Side chains at the interface of a minibinder and an AsnC-type protein

The target is an HTH asnC-type domain-containing protein from the Bacteroidota/Chlorobiota group: MKPLDEIDRKLLNVLQSNSRITIRELSEKLHLSTTPIHERIKKLEKNGFIKQYITLVDPKLFGKRLIAYVSVSLNKHTKEAIEEFEKEMDKMDEVMECYYISGNIDFLLKVYCTDMDDFHNFVTTKFSTIGNISQFVSSFVMTEVKVKHQFKL

The starting binder has 76 residues: GPRIVEQIDLYWYDREKGRDVIVAKVVADERGGVNIEFNLDAIRKMTGRDKREFKVDFREAFNEMLRVARRVRAAQ

Co-folded model of the target and the binder:
């Protein structure tokens, strides 16, 4: 894979902050004509340096105000049992992130719900039905101190 | 782990055992955090049950522990 040059890095830094920026605005900011900028973006996309474009919405405007980190311990740690748990997590829309982690627990989940009644319902009707779970503890986000999606390149 | 400052136990009447059992513990700790520990065996039995069978309102218990946790943080 061809290494990034300095222009590519500047381009990616700008795009990470504002992907709706126009080629014309990029041309002015980077002091390059529009054709080389367009070509660089296409190459970055083709080569996988730009993985995808997404839109972030404000979860609070949709009532998603309760965030829980759920620490999960399993009874069985065979490859098949772990893969089955992973498939179950993939089915649950409330589970926004699921990590197989090192240490004293097996999985760390990030769960979004509207409120405590919603979280209770998620636990009692969905999460608790997974037979391989040995125990779990829910820790609630008190404050989002820093949430960052950009890498400085 | 952090020392527990206050805890509310939520109970459900287990008809098979003829007694109240703890379903969850809502915990406020010395670092100003709130955690919930569910009794998995009890939760699996209560699936689909009427919320009015709880001794303490789950939402209110959480809100009370949240108020405690906020006071702990303010004192630091």
């Amino acid at each position: 894979m061809k290494p990034l040059d300095e222009i590519d890095r500047k381009l990616l830094n700008v795009l990470q902050s504002n992907s709706r920026i126009t080629i014309r605005e990029l041309s002015e900011k980077l002091h390059l004509s529009t054709t080389p900028i367009h070509e660089r973006i296409k190459k970055l996309e083709k080569n996988g340096f730009i993985k995808q474009y997404i839109t972030l919405v404000d979860p609070k405007l949709f009532g998603k105000r309760l965030i829980a980190y759920v620490s999960v311990s399993l009874n069985k740690h065979t490859k098949e049992a772990i893969e089955e748990f992973e498939k179950e997590m993939d089915k649950m829309d409330e589970v926004m992130e699921c990590y197989y982690i090192s240490g004293n627990i097996d999985f760390l989940l990030k769960v979004y719900c509207t409120d405590m009644d919603d979280f209770h319902n998620f636990v009692t009707t969905k999460f608790s039905t997974i037979g391989n779970i040995s125990q779990f503890v829910s820790s609630f986000v008190m404050t989002e101190v820093k949430v960052k999606h950009q890498f400085k390149l | 782990g952090p020392r527990i400052v206050e805890q509310i136990d939520l109970y459900w009447y287990d008809r098979e055992k003829g007694r109240d059992v703890i379903v969850a513990k809502v915990v406020a700790d010395e670092r100003g955090g709130v955690n919930i520990e569910f009794n998995l065996d009890a939760i699996r039995k209560m699936t689909g049950r009427d919320k009015r069978e709880f001794k303490v309102d789950f939402r209110e218990a959480f809100n009370e522990m949240l108020r405690v946790a906020r006071r702990v943080r303010a004192a630091q």

The site has two parts. Binder strand 3 pairs with a target strand at S138 and F140, while binder helices 1 and 2 cover the target's helical surface from M116 to S128 and neighboring residues. Every residue numbered above 100 belongs to the target, and the rest belong to the binder unless stated otherwise.

All structures and outcomes here are computed predictions, not measurements. Each mutant is compared with the baseline, the best design so far.

The first mutant combines I43V, K51R and F62D. I43 touches T124, K51 grazes D117 and H120, and F62 rests against M116, F140 and target L66. Following these replacements, the predicted complex is far less stable. No reliable binding arrangement emerges. A charge in the hydrophobic patch around F62 is the likeliest cause, though it is not isolated.

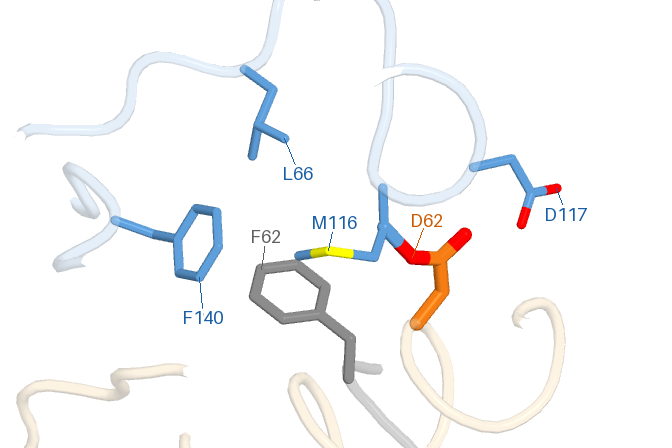
F62D near target L66, M116 and F140, with the old side chain gray, the new one orange and target residues blue. These views use one predicted model apiece and draw its polar contacts as dashes; a bond that most other predictions lack is treated as absent in the text.

Next come I36T and I43M. On strand 3, I36 touches M116 and F140; on helix 1, I43 meets T124. The prediction on this target: probable impairment. T36 keeps F140 and its backbone bond to S138 but loses M116, while M43 still meets T124. Either replacement could be responsible.

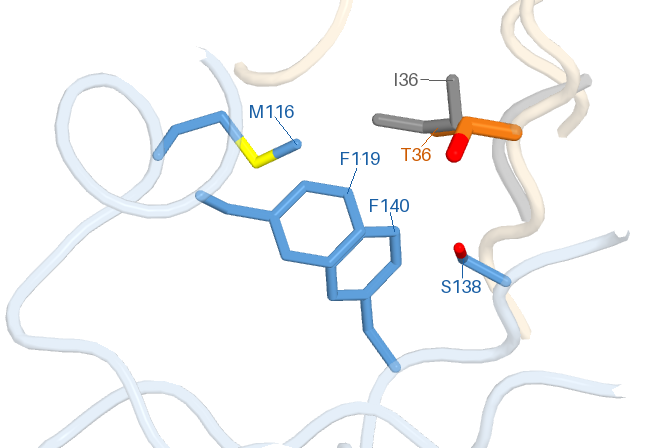
I36T with target M116, S138 and F140.

G33Y and R44Q replace a glycine skimming M142 and an arginine hydrogen-bonded to the backbone of S128 and I130. The mutant's predicted affinity decreases. Y33 adds no firm contact, and Q44 loses those bonds, plausibly because glutamine lacks arginine's reach.

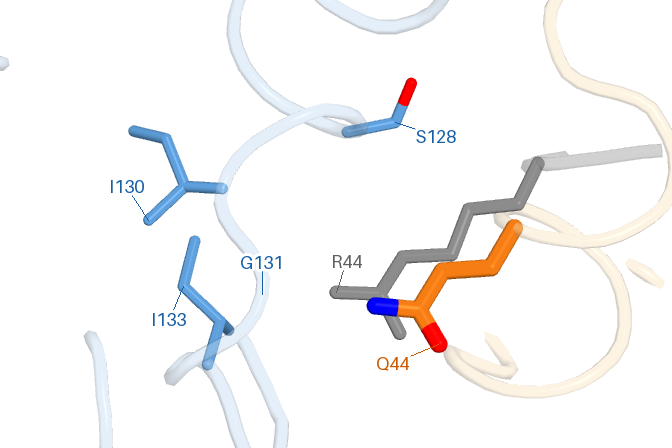
R44Q with target S128, I130 and G131.

L40F and R44A both alter helix 1, where L40 touches S128 and I133 and R44 bonds to the target backbone. Against the baseline, this mutant loses on predicted affinity. F40 adds F127 and F136, but alanine cannot supply the arginine's hydrogen bonds. The extra packing apparently fails to compensate.

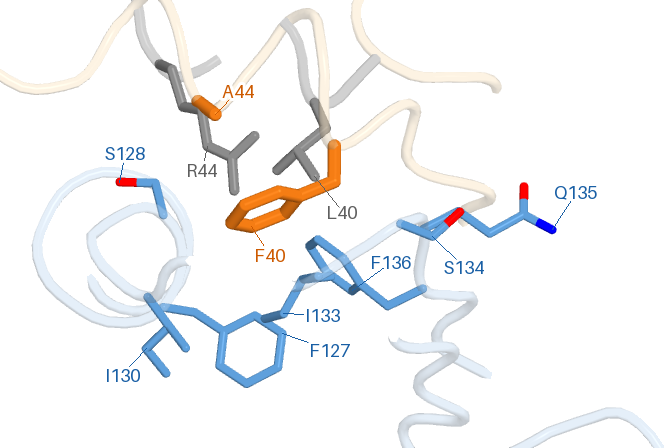
L40F and R44A with target F127, S128, I130, I133 and F136.

Now take N35T, T47N and K51L. N35 hydrogen-bonds to S139, loop residue T47 bonds to the T124 backbone, and K51 lies loosely by D117 and H120. My read of the prediction: probably a gain in affinity. T35 and N47 give up those bonds, but L51 and F54 settle against T124, and F38 gains a backbone bond to F136. Longer strand pairing may explain the result, though no single replacement can take credit. All three enter the baseline.

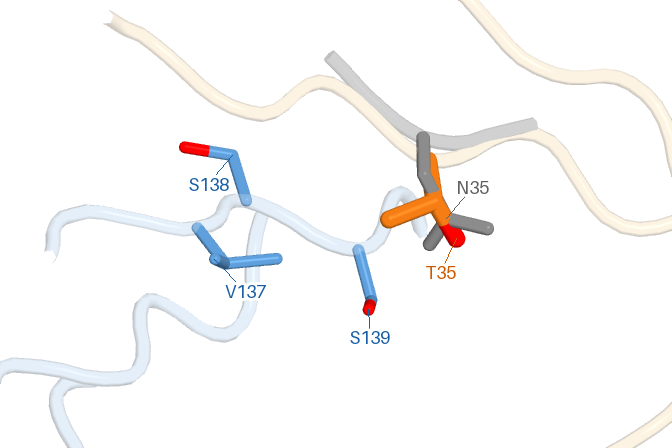
N35T with target V137, S138 and S139.

L40F is next paired with R59M. L40 now touches I133 and F136, and R59 on helix 2 forms a salt bridge with D117. Following these replacements, the modelled complex is less stable. F40 reaches more residues and M59 touches M116 and D117, but the salt bridge goes, as does the backbone bond from V34 to F140. The lost charge may matter, or the larger ring may shift the binder.

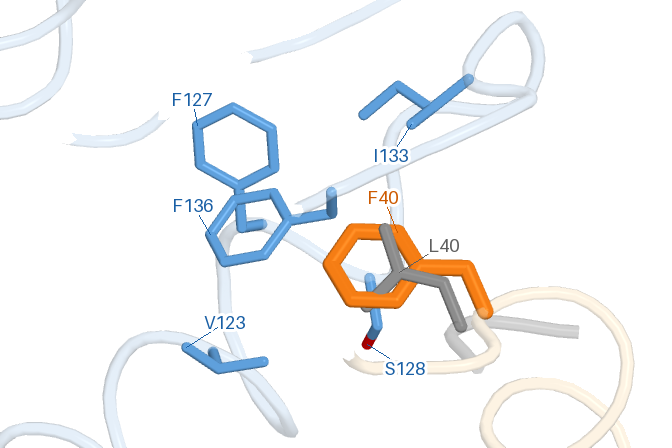
L40F with target V123, F127, I133 and F136.

T35S, E37D and K55G shorten three side chains. T35 brushes the target strand, E37 lies on V137, and K55 touches D117 and H120 and hydrogen-bonds to N121. The computed verdict: probable impairment. S35 and D37 both contact the strand, but G55 keeps only a backbone bond to H120. Glycine is the natural suspect, since it removes contacts and tends to loosen helices.

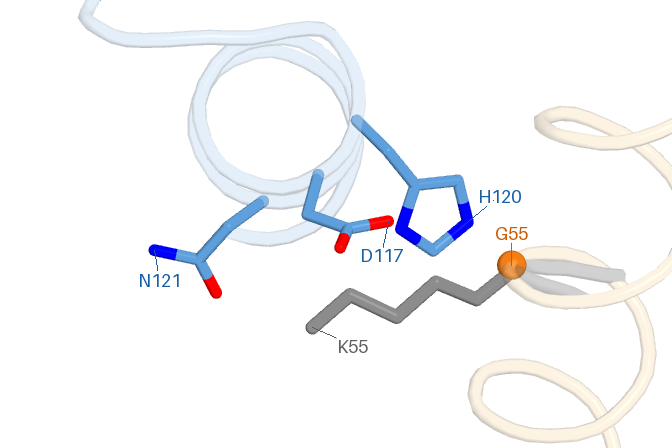
K55G with target D117, H120 and N121.

Consider I36N, I43L and F58Y. I36 contacts F140, I43 contacts T124, and F58 lies against M116 and H120. Predicted affinity decreases sharply. The binder has no dependable placement, so contacts cannot explain the loss. Burying a new amide and hydroxyl without partners is one possibility.

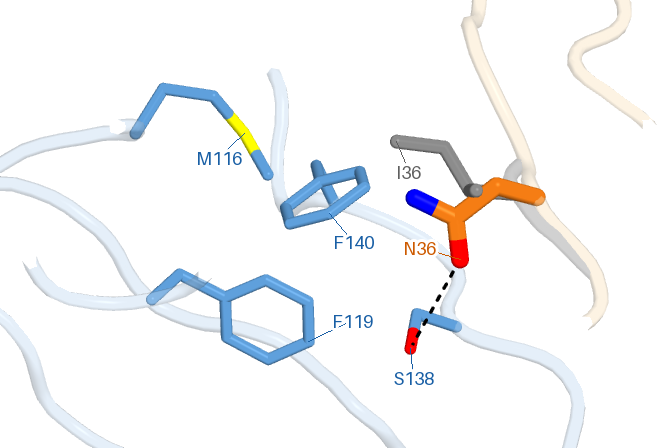
I36N with target M116, F119, S138 and F140.

V34M and F62M replace a strand valine touching M142 and the ring touching M116 and F140. Against the baseline, the mutant loses on computed affinity. M34 trades M142 for F140, and M62 holds only M116. Flexible methionine may fill this patch less well than the more rigid originals.

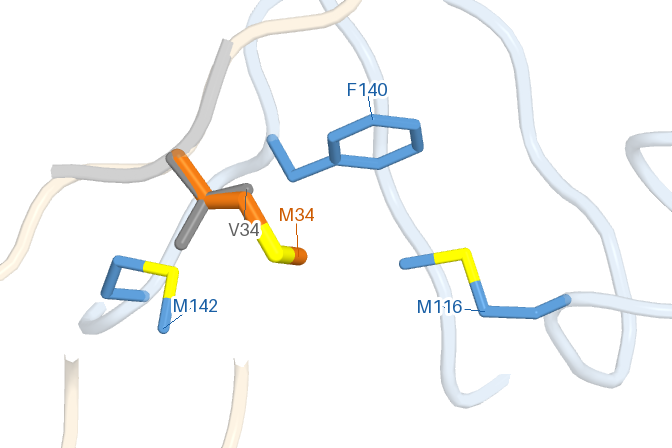
V34M with target M116, F140 and M142.

I36W, K55N and F62L come together. I36 and F62 both touch F140, while K55 spans D117, H120 and N121. My read: probably a large loss in modelled affinity. No trustworthy complex is available to inspect. Tryptophan may be too bulky beside the paired strands, although the other replacements could contribute.

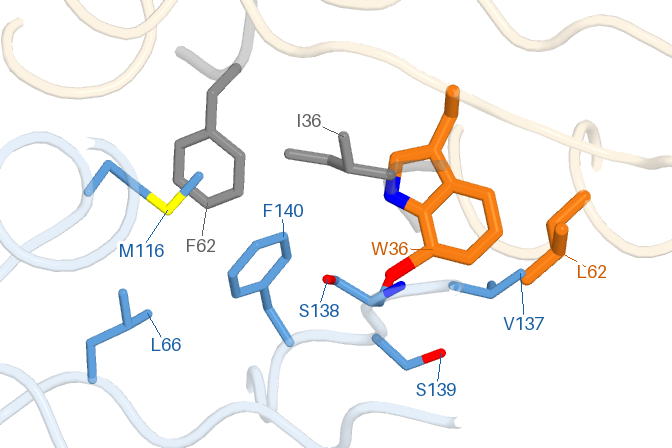
I36W and F62L with target L66, M116, S138 and F140.

L66I alone changes a leucine on binder helix 2 that touches M142. Following this replacement, the predicted complex is about equally stable. I66 keeps the contact, suggesting that either hydrophobic shape serves. The baseline retains leucine.

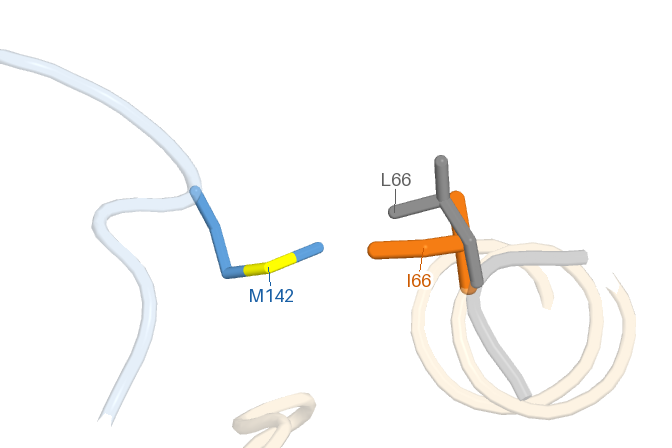
Binder L66I with target M142.

L40F and R44A are now made on the current baseline, where L40 touches I133 and F136 and R44 bonds to the backbone of S128 and I130. The prediction: probable impairment. As before, F40 spreads farther, here to V123 and F127, while A44 loses the hydrogen bonds. Added hydrophobic contact again seems a poor exchange for them.

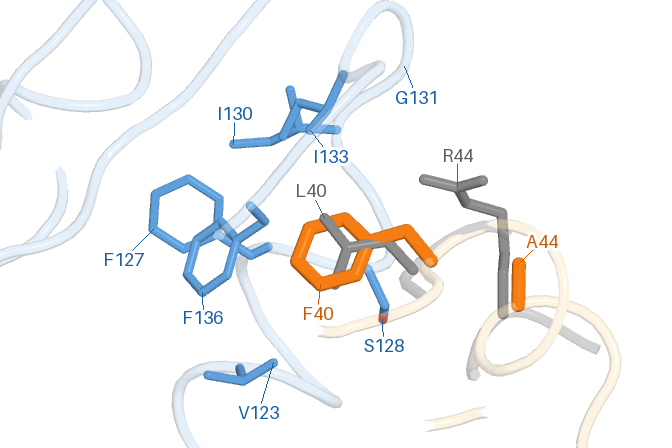
L40F and R44A with target V123, F127, S128 and I130.

F38D, F62V and L66M alter three hydrophobic residues. F38 sits among F119, V123 and F136, F62 meets M116 and F140, and binder L66 meets M142. Expected affinity decreases. D38 keeps only F136, V62 keeps only M116, and M66 leaves M142. The backbone bond from V34 to F140 also disappears. Thinner hydrophobic coverage probably accounts for the loss.

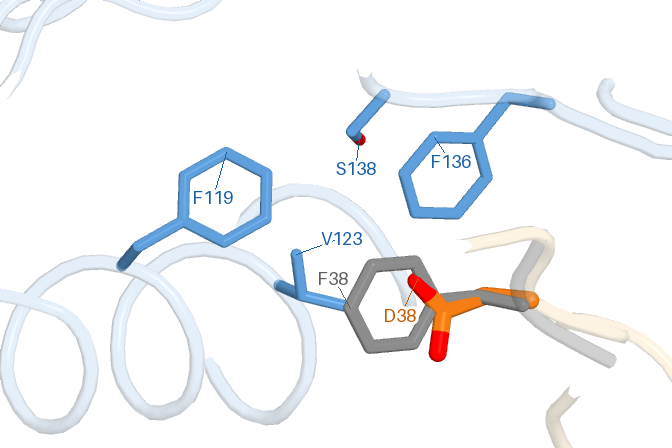
F38D with target F119, V123 and F136.

Next, I36T is combined with L51K, which restores the starting lysine. I36 touches F140 and L51 touches T124. Against the baseline, this mutant wins on predicted affinity. T36 preserves the strand contacts, K51 both touches T124 and bonds to its backbone, and L40 gains a backbone bond to S134. Lysine may suit this spot by offering a nonpolar stem and a polar tip. Since I36T also appears in a losing mutant, its own effect is unresolved. Both replacements are carried forward.

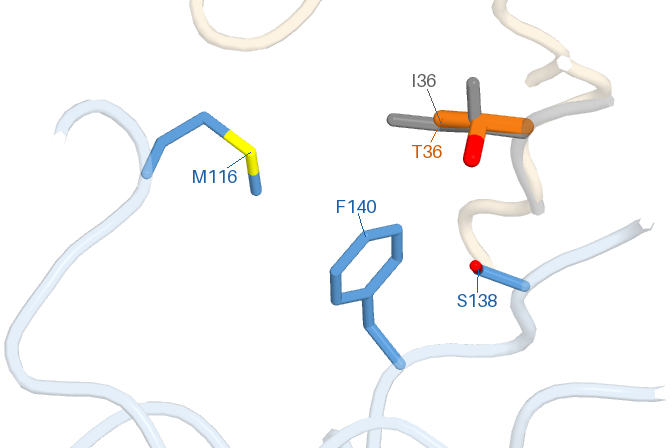
I36T with target M116, S138 and F140.

F58L changes only the helix 2 ring lying on M116 and H120. My read of the model: probably a gain in affinity. L58 keeps both partners, K51 gains a backbone bond to H120, and F62 regains target L66, although F38 loses V123. The smaller side chain may let the helix seat more closely. F58L joins the baseline.

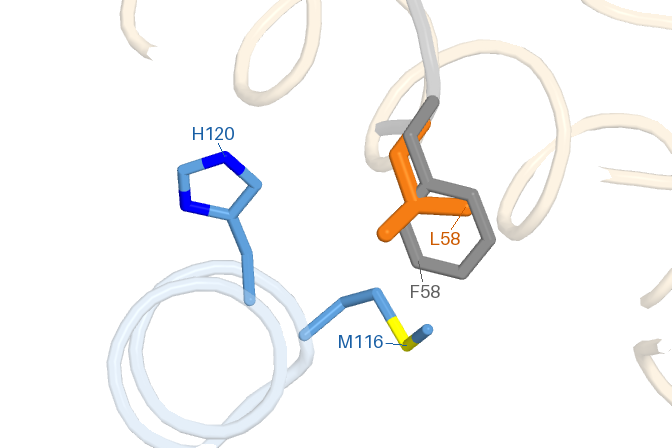
F58L with target M116 and H120.

K55Q replaces the lysine that touches D117 and H120 and bonds to N121. Following this replacement, the modelled complex is about as stable as before. Q55 keeps the packing and exchanges the N121 bond for one to the D117 backbone, suggesting that a long polar side chain suffices without a charge. The baseline keeps lysine.

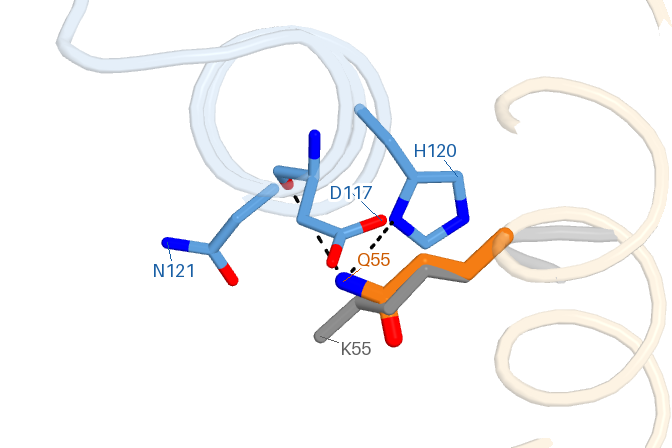
K55Q with target D117, H120 and N121.

The best design carries N35T, I36T, T47N and F58L, and is predicted to bind far better than the start: GPRIVEQIDLYWYDREKGRDVIVAKVVADERGGVTTEFNLDAIRKMNGRDKREFKVDLREAFNEMLRVARRVRAAQ

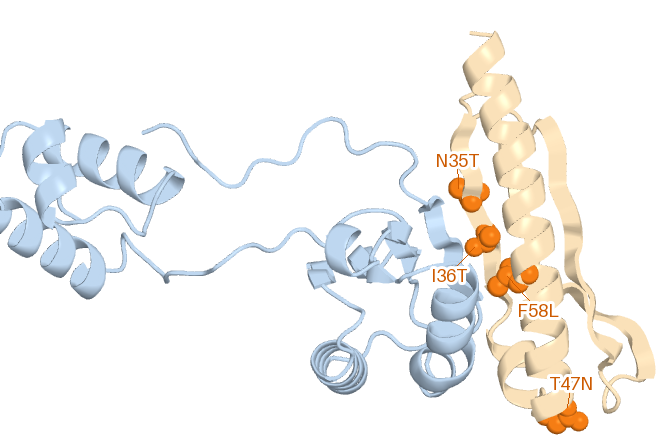
The final complex, with the target pale blue, the binder pale orange and side chains that differ from the start as orange spheres.

The predictions favor a binder whose backbone pairs with the target from F140 through S138 and F136 to S134. Along that strand they favor compact, branched residues at binder positions 34 to 36, with threonine acceptable at 35 and 36. Hydrophobic side chains carry the neighboring surface: F38 against F119 and F136, L40 against F127 and I133, and F62 against M116, F140 and target L66. Leucine over phenylalanine at 58 is the only gain traced to a single replacement.

Around this core, the predictions favor long polar side chains: R44 for the target backbone near S128 and I130, K51 for T124, lysine or glutamine at 55, and R59 for D117. They argue against aspartate at 38 or 62, a smaller residue at 62, asparagine or tryptophan at 36, phenylalanine at 40, a shorter residue at 44 and glycine at 55, although each of these cautions rests on mutants with several replacements.